Designing a minibinder against a YbaK-domain protein

An exposed β-strand asks a binder to satisfy its backbone hydrogen bonds while accommodating a mix of charged and greasy side chains. That was the problem posed by this site on the YbaK/aminoacyl-tRNA synthetase-associated domain-containing protein from Actinomycetes.

Target sequence: MENPSRTPPPLPPAAALLAAVGVEFVVHRHVEIRTEADIRERTGFTPENIKNSLRTMAFTAGHETLALAAIPGLERLRYGRLAAALGVSRSALKPADEAGLARLGMECGGVSPVCGDPSVTVVFDAAVLRMGRVLFGSGRPDSTVEADAAELIRIVPGAIVTDITST

Starting binder, 75 residues: MEKEQVFTISDKNKELLLEELKKHGLKLPGEKEGGVPIEVEFEKDKDGNIRFVFIINSPLSFEETKEIVKKVKER

Predicted structure:
């Protein structure tokens, strides 16, 4: 009797980009998550993992320009600061819908700060630089990537690093 | 939940990496006895050269594994 040989599933989009530039990482494969409660209850991530996670949100910023904002998972985004970093008014910032996520190659529940499209501006909260190893979206809702935050910021072309969370 | 640790590696390091993992109490596929069972997979680029190693469900931390890979690459 033979046990079928296992080829690992294809890397999710963010992991594939990290691999292409030689950044080391972990892929955590889990059930699909749609909510923050799913993360705590359905994945097996520890409270420390969740504390050291990034929350990434996608926006349109004016015309069809896309932007990503990545902040520590327990923090809250300051929309005005994000708009200033992007050089747009607050009213030009709108959450991306599923069509916008599809343009990023991402699915709901899997938004990632790692994006290969140079026309997309990625803004990291300044605190992210000092978080060490972080968990973040893979582009897919059933996997999560773990890598060093400084490496992550280094490999994203034109990444903006500025304070987008503080009160 | 399945954990995949992924590192860049080359063909010349493959066998030494496998030896080092076994020294750390891990059991590779196809071995009769040993430590904790894991899976190790190598993925190749378009030219057939190994680019990645996937170390699947290892009890070693990422940092422990990173040090093993670093030592292997230094040889």
């Amino acid at each position: 009797m033979e046990n079928p040989s296992r080829t690992p599933p294809p890397l999710p989009p963010a992991a594939a980009l990290l691999a292409a530039v030689g950044v080391e990482f972990v892929v955590h494969r889990h059930v699909e998550i749609r909510t923050e409660a799913d993360i705590r209850e359905r994945t097996g991530f520890t409270p420390e993992n969740i504390k050291n996670s990034l929350r990434t949100m996608a926006f349109t910023a004016g015309h069809e320009t896309l932007a990503l904002a990545a902040i520590p998972g327990l923090e809250r985004l300051r929309y005005g600061r994000l708009a200033a970093a992007l050089g747009v008014s607050r009213s030009a910032l709108k959450p991306a819908d599923e069509a916008g996520l599809a343009r990023l190659g991402m699915e709901c529940g899997g938004v990632s700060p790692v994006c290969g499209d140079p026309s997309v501006t990625v803004v990291f909260d300044a605190a992210v630089l000092r978080m060490g190893r972080v968990l973040f979206g893979s582009g897919r809702p059933d996997s999560t990537v773990e890598a060093d935050a400084a490496e992550l910021i280094r490999i994203v072309p034109g990444a903006i690093v500025t304070d987008i969370t503080s009160t | 939940m399945e954990k995949e640790q992924v590192f860049t590696i080359s063909d010349k390091n493959k066998e030494l990496l496998l030896e080092e993992l076994k020294k750390h109490g891990l059991k590779l596929p196809g071995e009769k006895e040993g430590g904790v069972p894991i899976e190790v997979e190598f993925e190749k680029d378009k030219d057939g050269n190994i680019r990645f190693v996937f170390i699947i469900n290892s009890p070693l931390s990422f940092e422990e594994t990173k040090e093993i890979v670093k030592k292997v690459k230094e040889r």

Every structure and binding effect described here was predicted by computation, not measured. At the start, Glu2, Glu4 and Val6 in the binder's first strand paired with the backbone of target Arg29, Val27 and Phe25, respectively.

Design 1. With Val6Leu + Pro29Glu, the binder's predicted affinity rose, and this became the working design. Binder Leu6 kept valine's backbone bond and packing with target Phe25, while loop position 29 made no lasting contact in either form. Binder Thr8 gained a backbone hydrogen bond to target Glu24, but some packing elsewhere disappeared. Neither mutation could be credited alone.

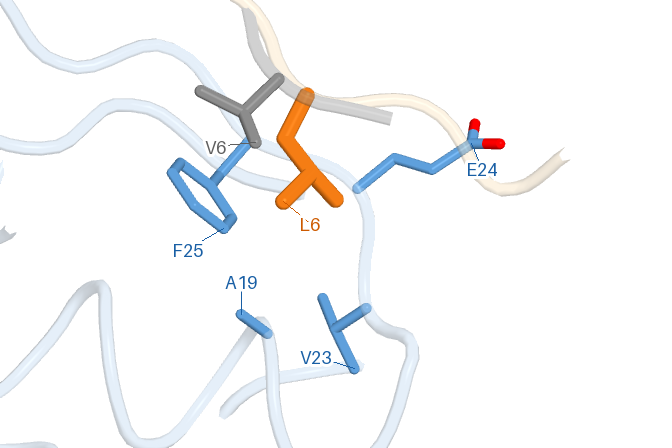
Val6Leu, with the old side chain in gray, the new in orange, and target Ala19, Val23, Glu24 and Phe25 in blue. Dashes in these pictures mark polar contacts in a single prediction; the text follows the consensus of the predictions, so the two can differ.

Design 2. The Leu6Phe mutant was expected to bind more avidly than the working design, and replaced it. The ring preserved the strand pairing and extended the packing from target Phe25 to Ala19, Gly22 and Val23. That broader coverage plausibly outweighed the loss of binder Thr8's hydrogen bonds to target Glu24.

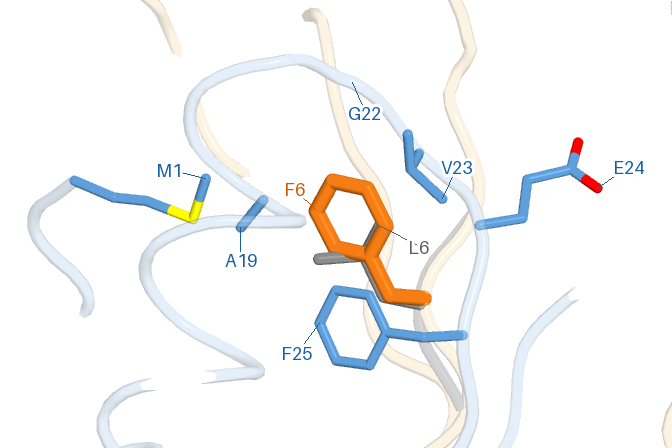
Leu6Phe beside target Ala19, Gly22, Val23 and Phe25.

Design 3. Phe7Val + Glu43Ser left a far weaker predicted binder and was dropped. Binder Val7 still lay against target Glu24, and position 43, in the second strand, had no stable contact before or after. Valine probably covered less of the glutamate's hydrocarbon stem than the ring had, though the mutations were not separated.

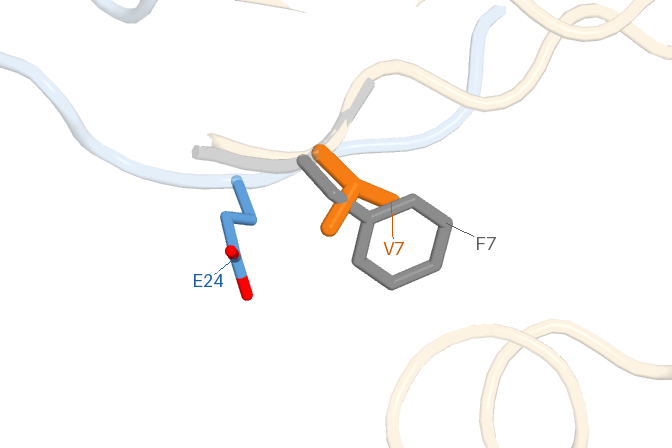
Phe7Val beside target Glu24.

Design 4. With Lys3Asp, the binder's modelled hold loosened, so lysine stayed. This first-strand position still touched target Val26 and gained a hydrogen bond to His28, but binder Lys66 lost its salt bridge to target Glu24. The new bond apparently did not repay the charge reversal.

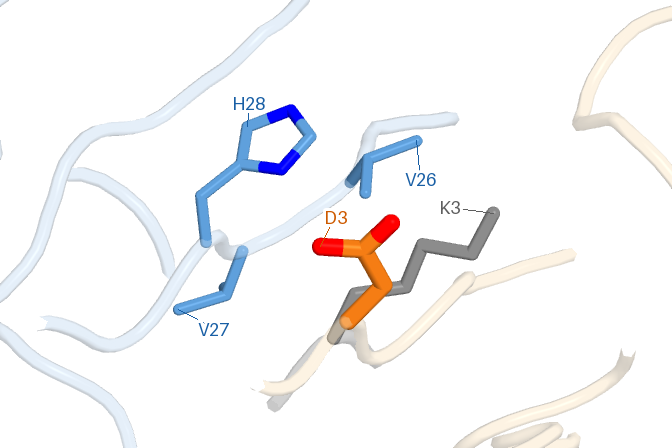
Lys3Asp beside target Val26, Val27 and His28.

Design 5. With Phe7Glu, computed affinity fell sharply, and phenylalanine was retained. The complex could not be modelled reliably, leaving the new contacts unknown. Replacing a ring that rested on target Glu24 with another carboxylate probably traded packing for repulsion.

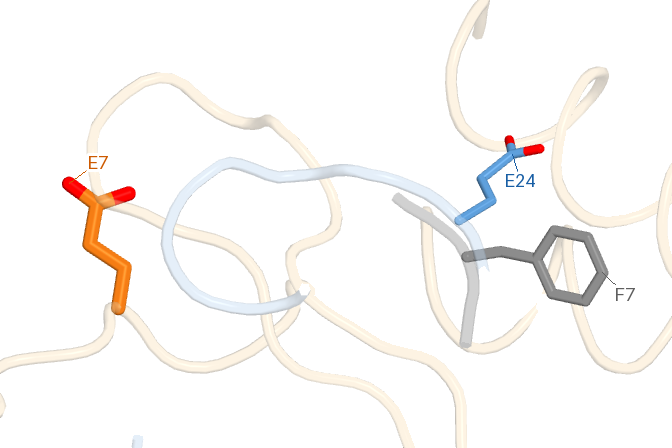
Phe7Glu laid onto the earlier design's pose, beside target Glu24.

Design 6. The Phe6Leu + Glu41Asp mutant was predicted to bind far less avidly and was set aside. Binder Leu6 gave up target Ala19, Gly22 and Val23, reversing design 2. Second-strand residue 41 only grazed the target's N-terminal segment in either form. Lost ring packing likely contributed, but the shorter acid's share was unresolved.

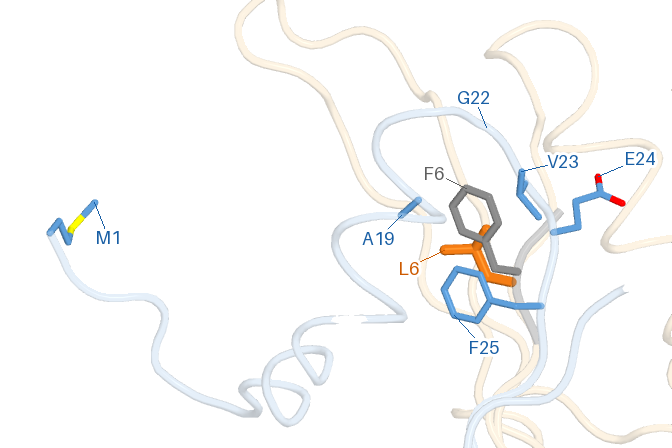
Phe6Leu near target Ala19, Gly22, Val23 and Phe25.

Design 7. Phe6Gly left the binder much weaker in the prediction and was discarded. The backbone bond to target Phe25 survived, but all packing from this position vanished. New hydrogen bonds from binder Arg51 to the backbone of target Ala19 and Ala20 apparently could not compensate. Glycine's flexibility may also have destabilized the strand.

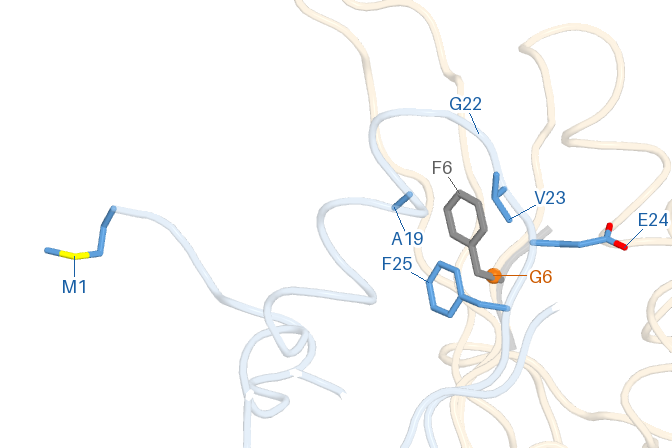
Phe6Gly near target Ala19, Gly22, Val23 and Phe25.

Design 8. With Met1Ile + Glu63Gly, the predicted hold loosened greatly, and the working design stood. Binder residue 1 exchanged target His30 for Gly44 while keeping His28, Thr43 and Phe45. Binder residue 63 lost a glancing contact with target Arg133. Either a poorer fit of branched isoleucine or glycine's weakening of the second helix could have been responsible.

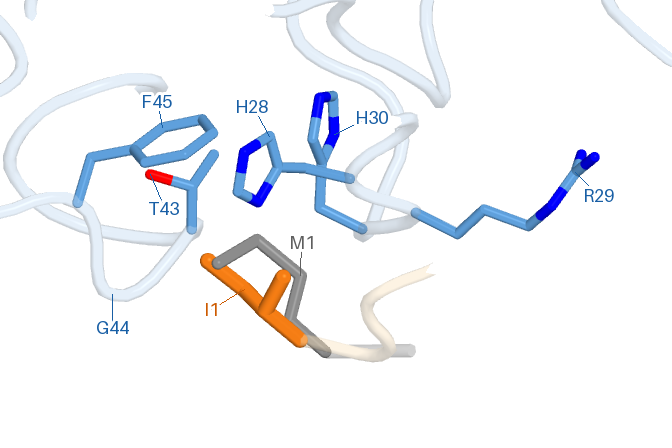
Met1Ile among target His28, His30, Thr43, Gly44 and Phe45.

Design 9. With Phe52Asn, predicted affinity rose, giving a new working design. The binder's third-strand phenylalanine had only brushed target Ala19, and asparagine made no persistent contact. Replacing an underused hydrophobic ring may have helped, but the contacts did not explain the gain.

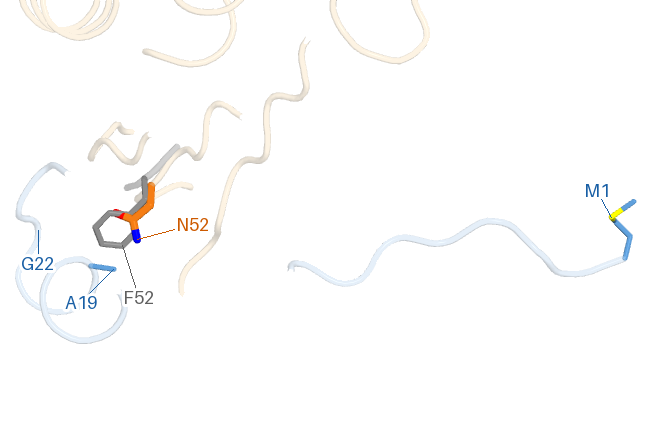
Phe52Asn near target Met1, Ala19 and Gly22.

Design 10. The Phe7His + Glu39Asp mutant was expected to bind much less avidly and was not kept. Binder His7 scarcely reached target Glu24, which also lost its salt bridge to binder Lys66. In the binder's second strand, Asp39 kept a salt bridge to target Arg6 but lost the packing against it. Phe7's removal was again a likely, though not isolated, cause.

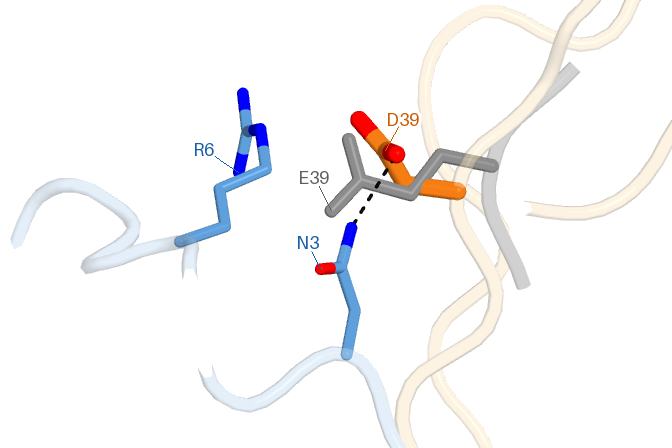
Glu39Asp near target Asn3 and Arg6.

Design 11. Glu4Leu + Lys66Asn left an about equally good predicted binder and was not adopted. Binder residue 4 traded its salt bridge with target Arg29 for nonpolar contact with Leu11 and Val27. Target Glu24 lost its bridge to binder residue 66 but gained one to Lys73, on the same binder helix. These exchanges may have balanced out.

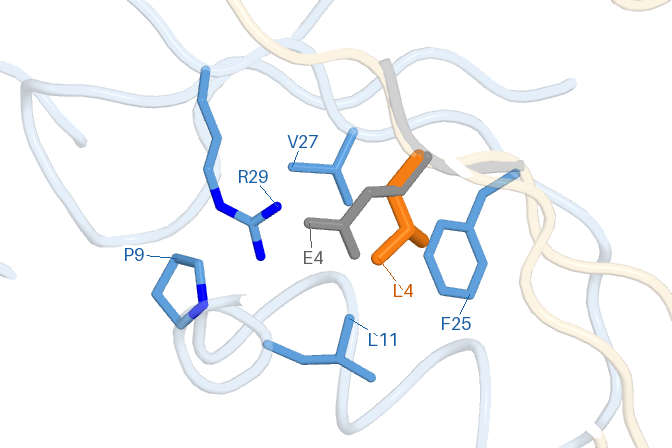
Glu4Leu beside target Leu11, Val27 and Arg29.

Design 12. With Lys46Asp, the computed hold was essentially unchanged, and lysine remained. This binder loop position engaged the target with neither charge, consistent with the neutral result.

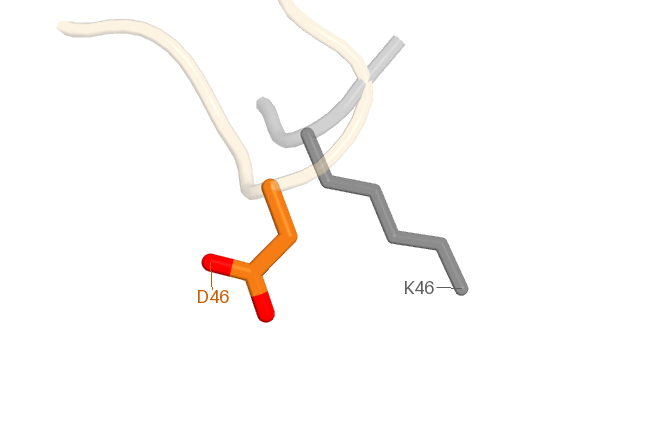
Lys46Asp, with no target residue close enough to draw.

Design 13. With Gln5Glu + Phe6Val, predicted affinity stayed about where it was, and neither mutation was carried forward. Binder residue 5 still rested on target Val26. Binder Val6 touched only target Phe25, but binder Thr8 regained its hydrogen bonds to target Glu24. Leucine had restored those too, so valine's preference for strands, or the accompanying glutamate, may have offset the missing ring.

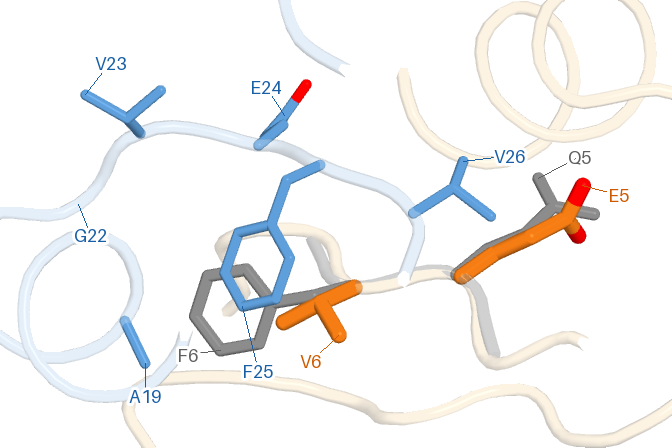
Gln5Glu + Phe6Val beside target Ala19, Glu24, Phe25 and Val26.

Design 14. The Phe6Val + Glu63Ser mutant was predicted to bind more avidly and became the working design. Packing at binder position 6 again narrowed to target Phe25, and binder Ser63 made no lasting contact where glutamate had skimmed target Arg133. Binder Thr8 bonded to target Glu24, and binder Asn52 to the backbone of target Ala19. These hydrogen bonds may have supplied the gain, which neither mutation could claim alone.

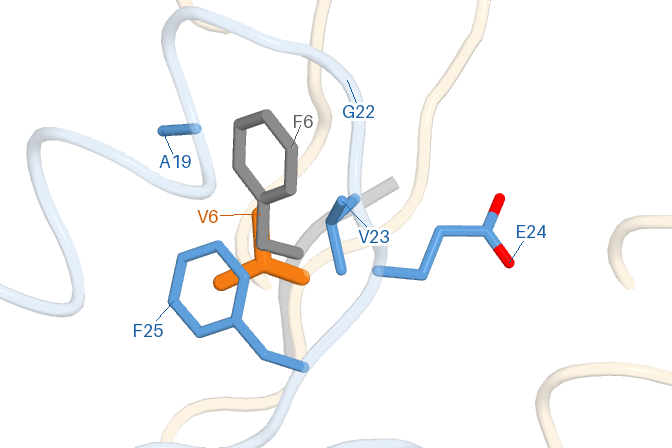
Phe6Val near target Ala19, Glu24 and Phe25.

Design 15. Met1Gln left a weaker binder in the model and was rejected. Methionine had nestled against target His28, His30, Thr43 and Phe45, whereas glutamine only skirted Arg29 and Thr43. A polar amide seemed poorly suited to this largely aromatic patch.

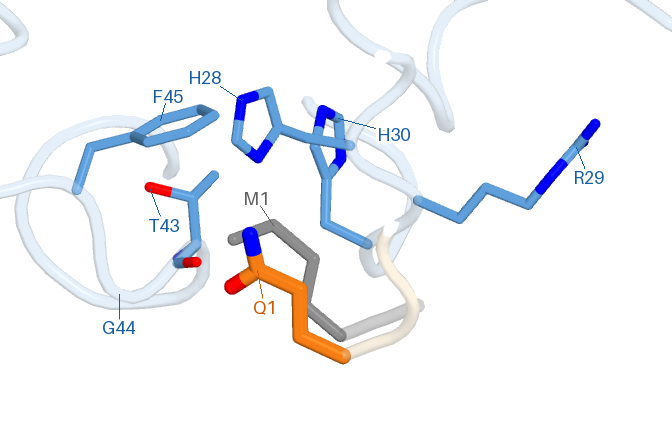
Met1Gln near target His28, Arg29, His30, Thr43 and Phe45.

Design 16. With Glu29Pro + Glu39Gly, the predicted hold tightened, and both mutations were kept. Both binder glutamates had by now formed salt bridges with target Arg6, and neither replacement maintained a target contact. Those bridges appeared dispensable, but the contacts did not account for the improvement.

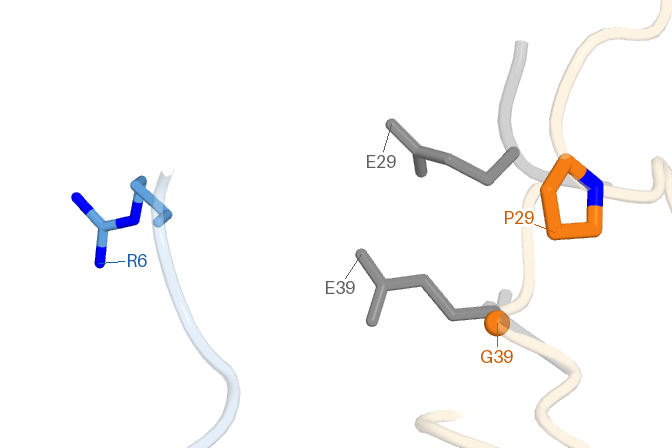
Glu29Pro + Glu39Gly with target Arg6.

Design 16 was the best overall, with a confidently modelled interface and far better predicted binding than the start. Binder positions 6 and 29 had reverted, leaving Glu39Gly + Phe52Asn + Glu63Ser as the net change.

Final binder: MEKEQVFTISDKNKELLLEELKKHGLKLPGEKEGGVPIGVEFEKDKDGNIRNVFIINSPLSFSETKEIVKKVKER

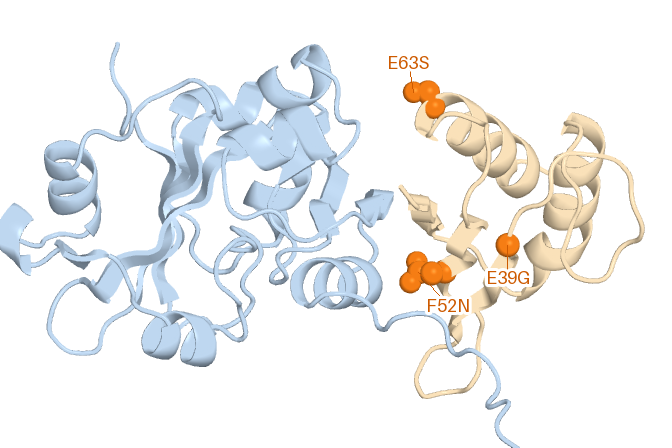
The final complex, with the target pale blue, the binder pale orange and side chains that differ from the start as orange spheres.

The predictions favored a binder strand paired through positions 2, 4 and 6 with target Arg29, Val27 and Phe25. Along it, they preferred methionine at position 1 against the target's His30 and Phe45 patch, lysine over aspartate at 3, and phenylalanine at 7. Position 6 called for a hydrophobic side chain, with valine or phenylalanine serving according to context. In the final model, target Glu24 was surrounded by binder side chains: Phe7 and Phe62 for packing, Thr8 for hydrogen bonds, and Lys66 and Lys73 for opposite charge.

Away from the strand, the predictions favored small polar residues at binder positions 52 and 63, the latter tested only in combination, and did not require salt bridges to target Arg6. They argued against glutamine at binder position 1, glycine at 6 and an acid at 3 or 7. Every design that gave up Phe7 was predicted to bind far worse.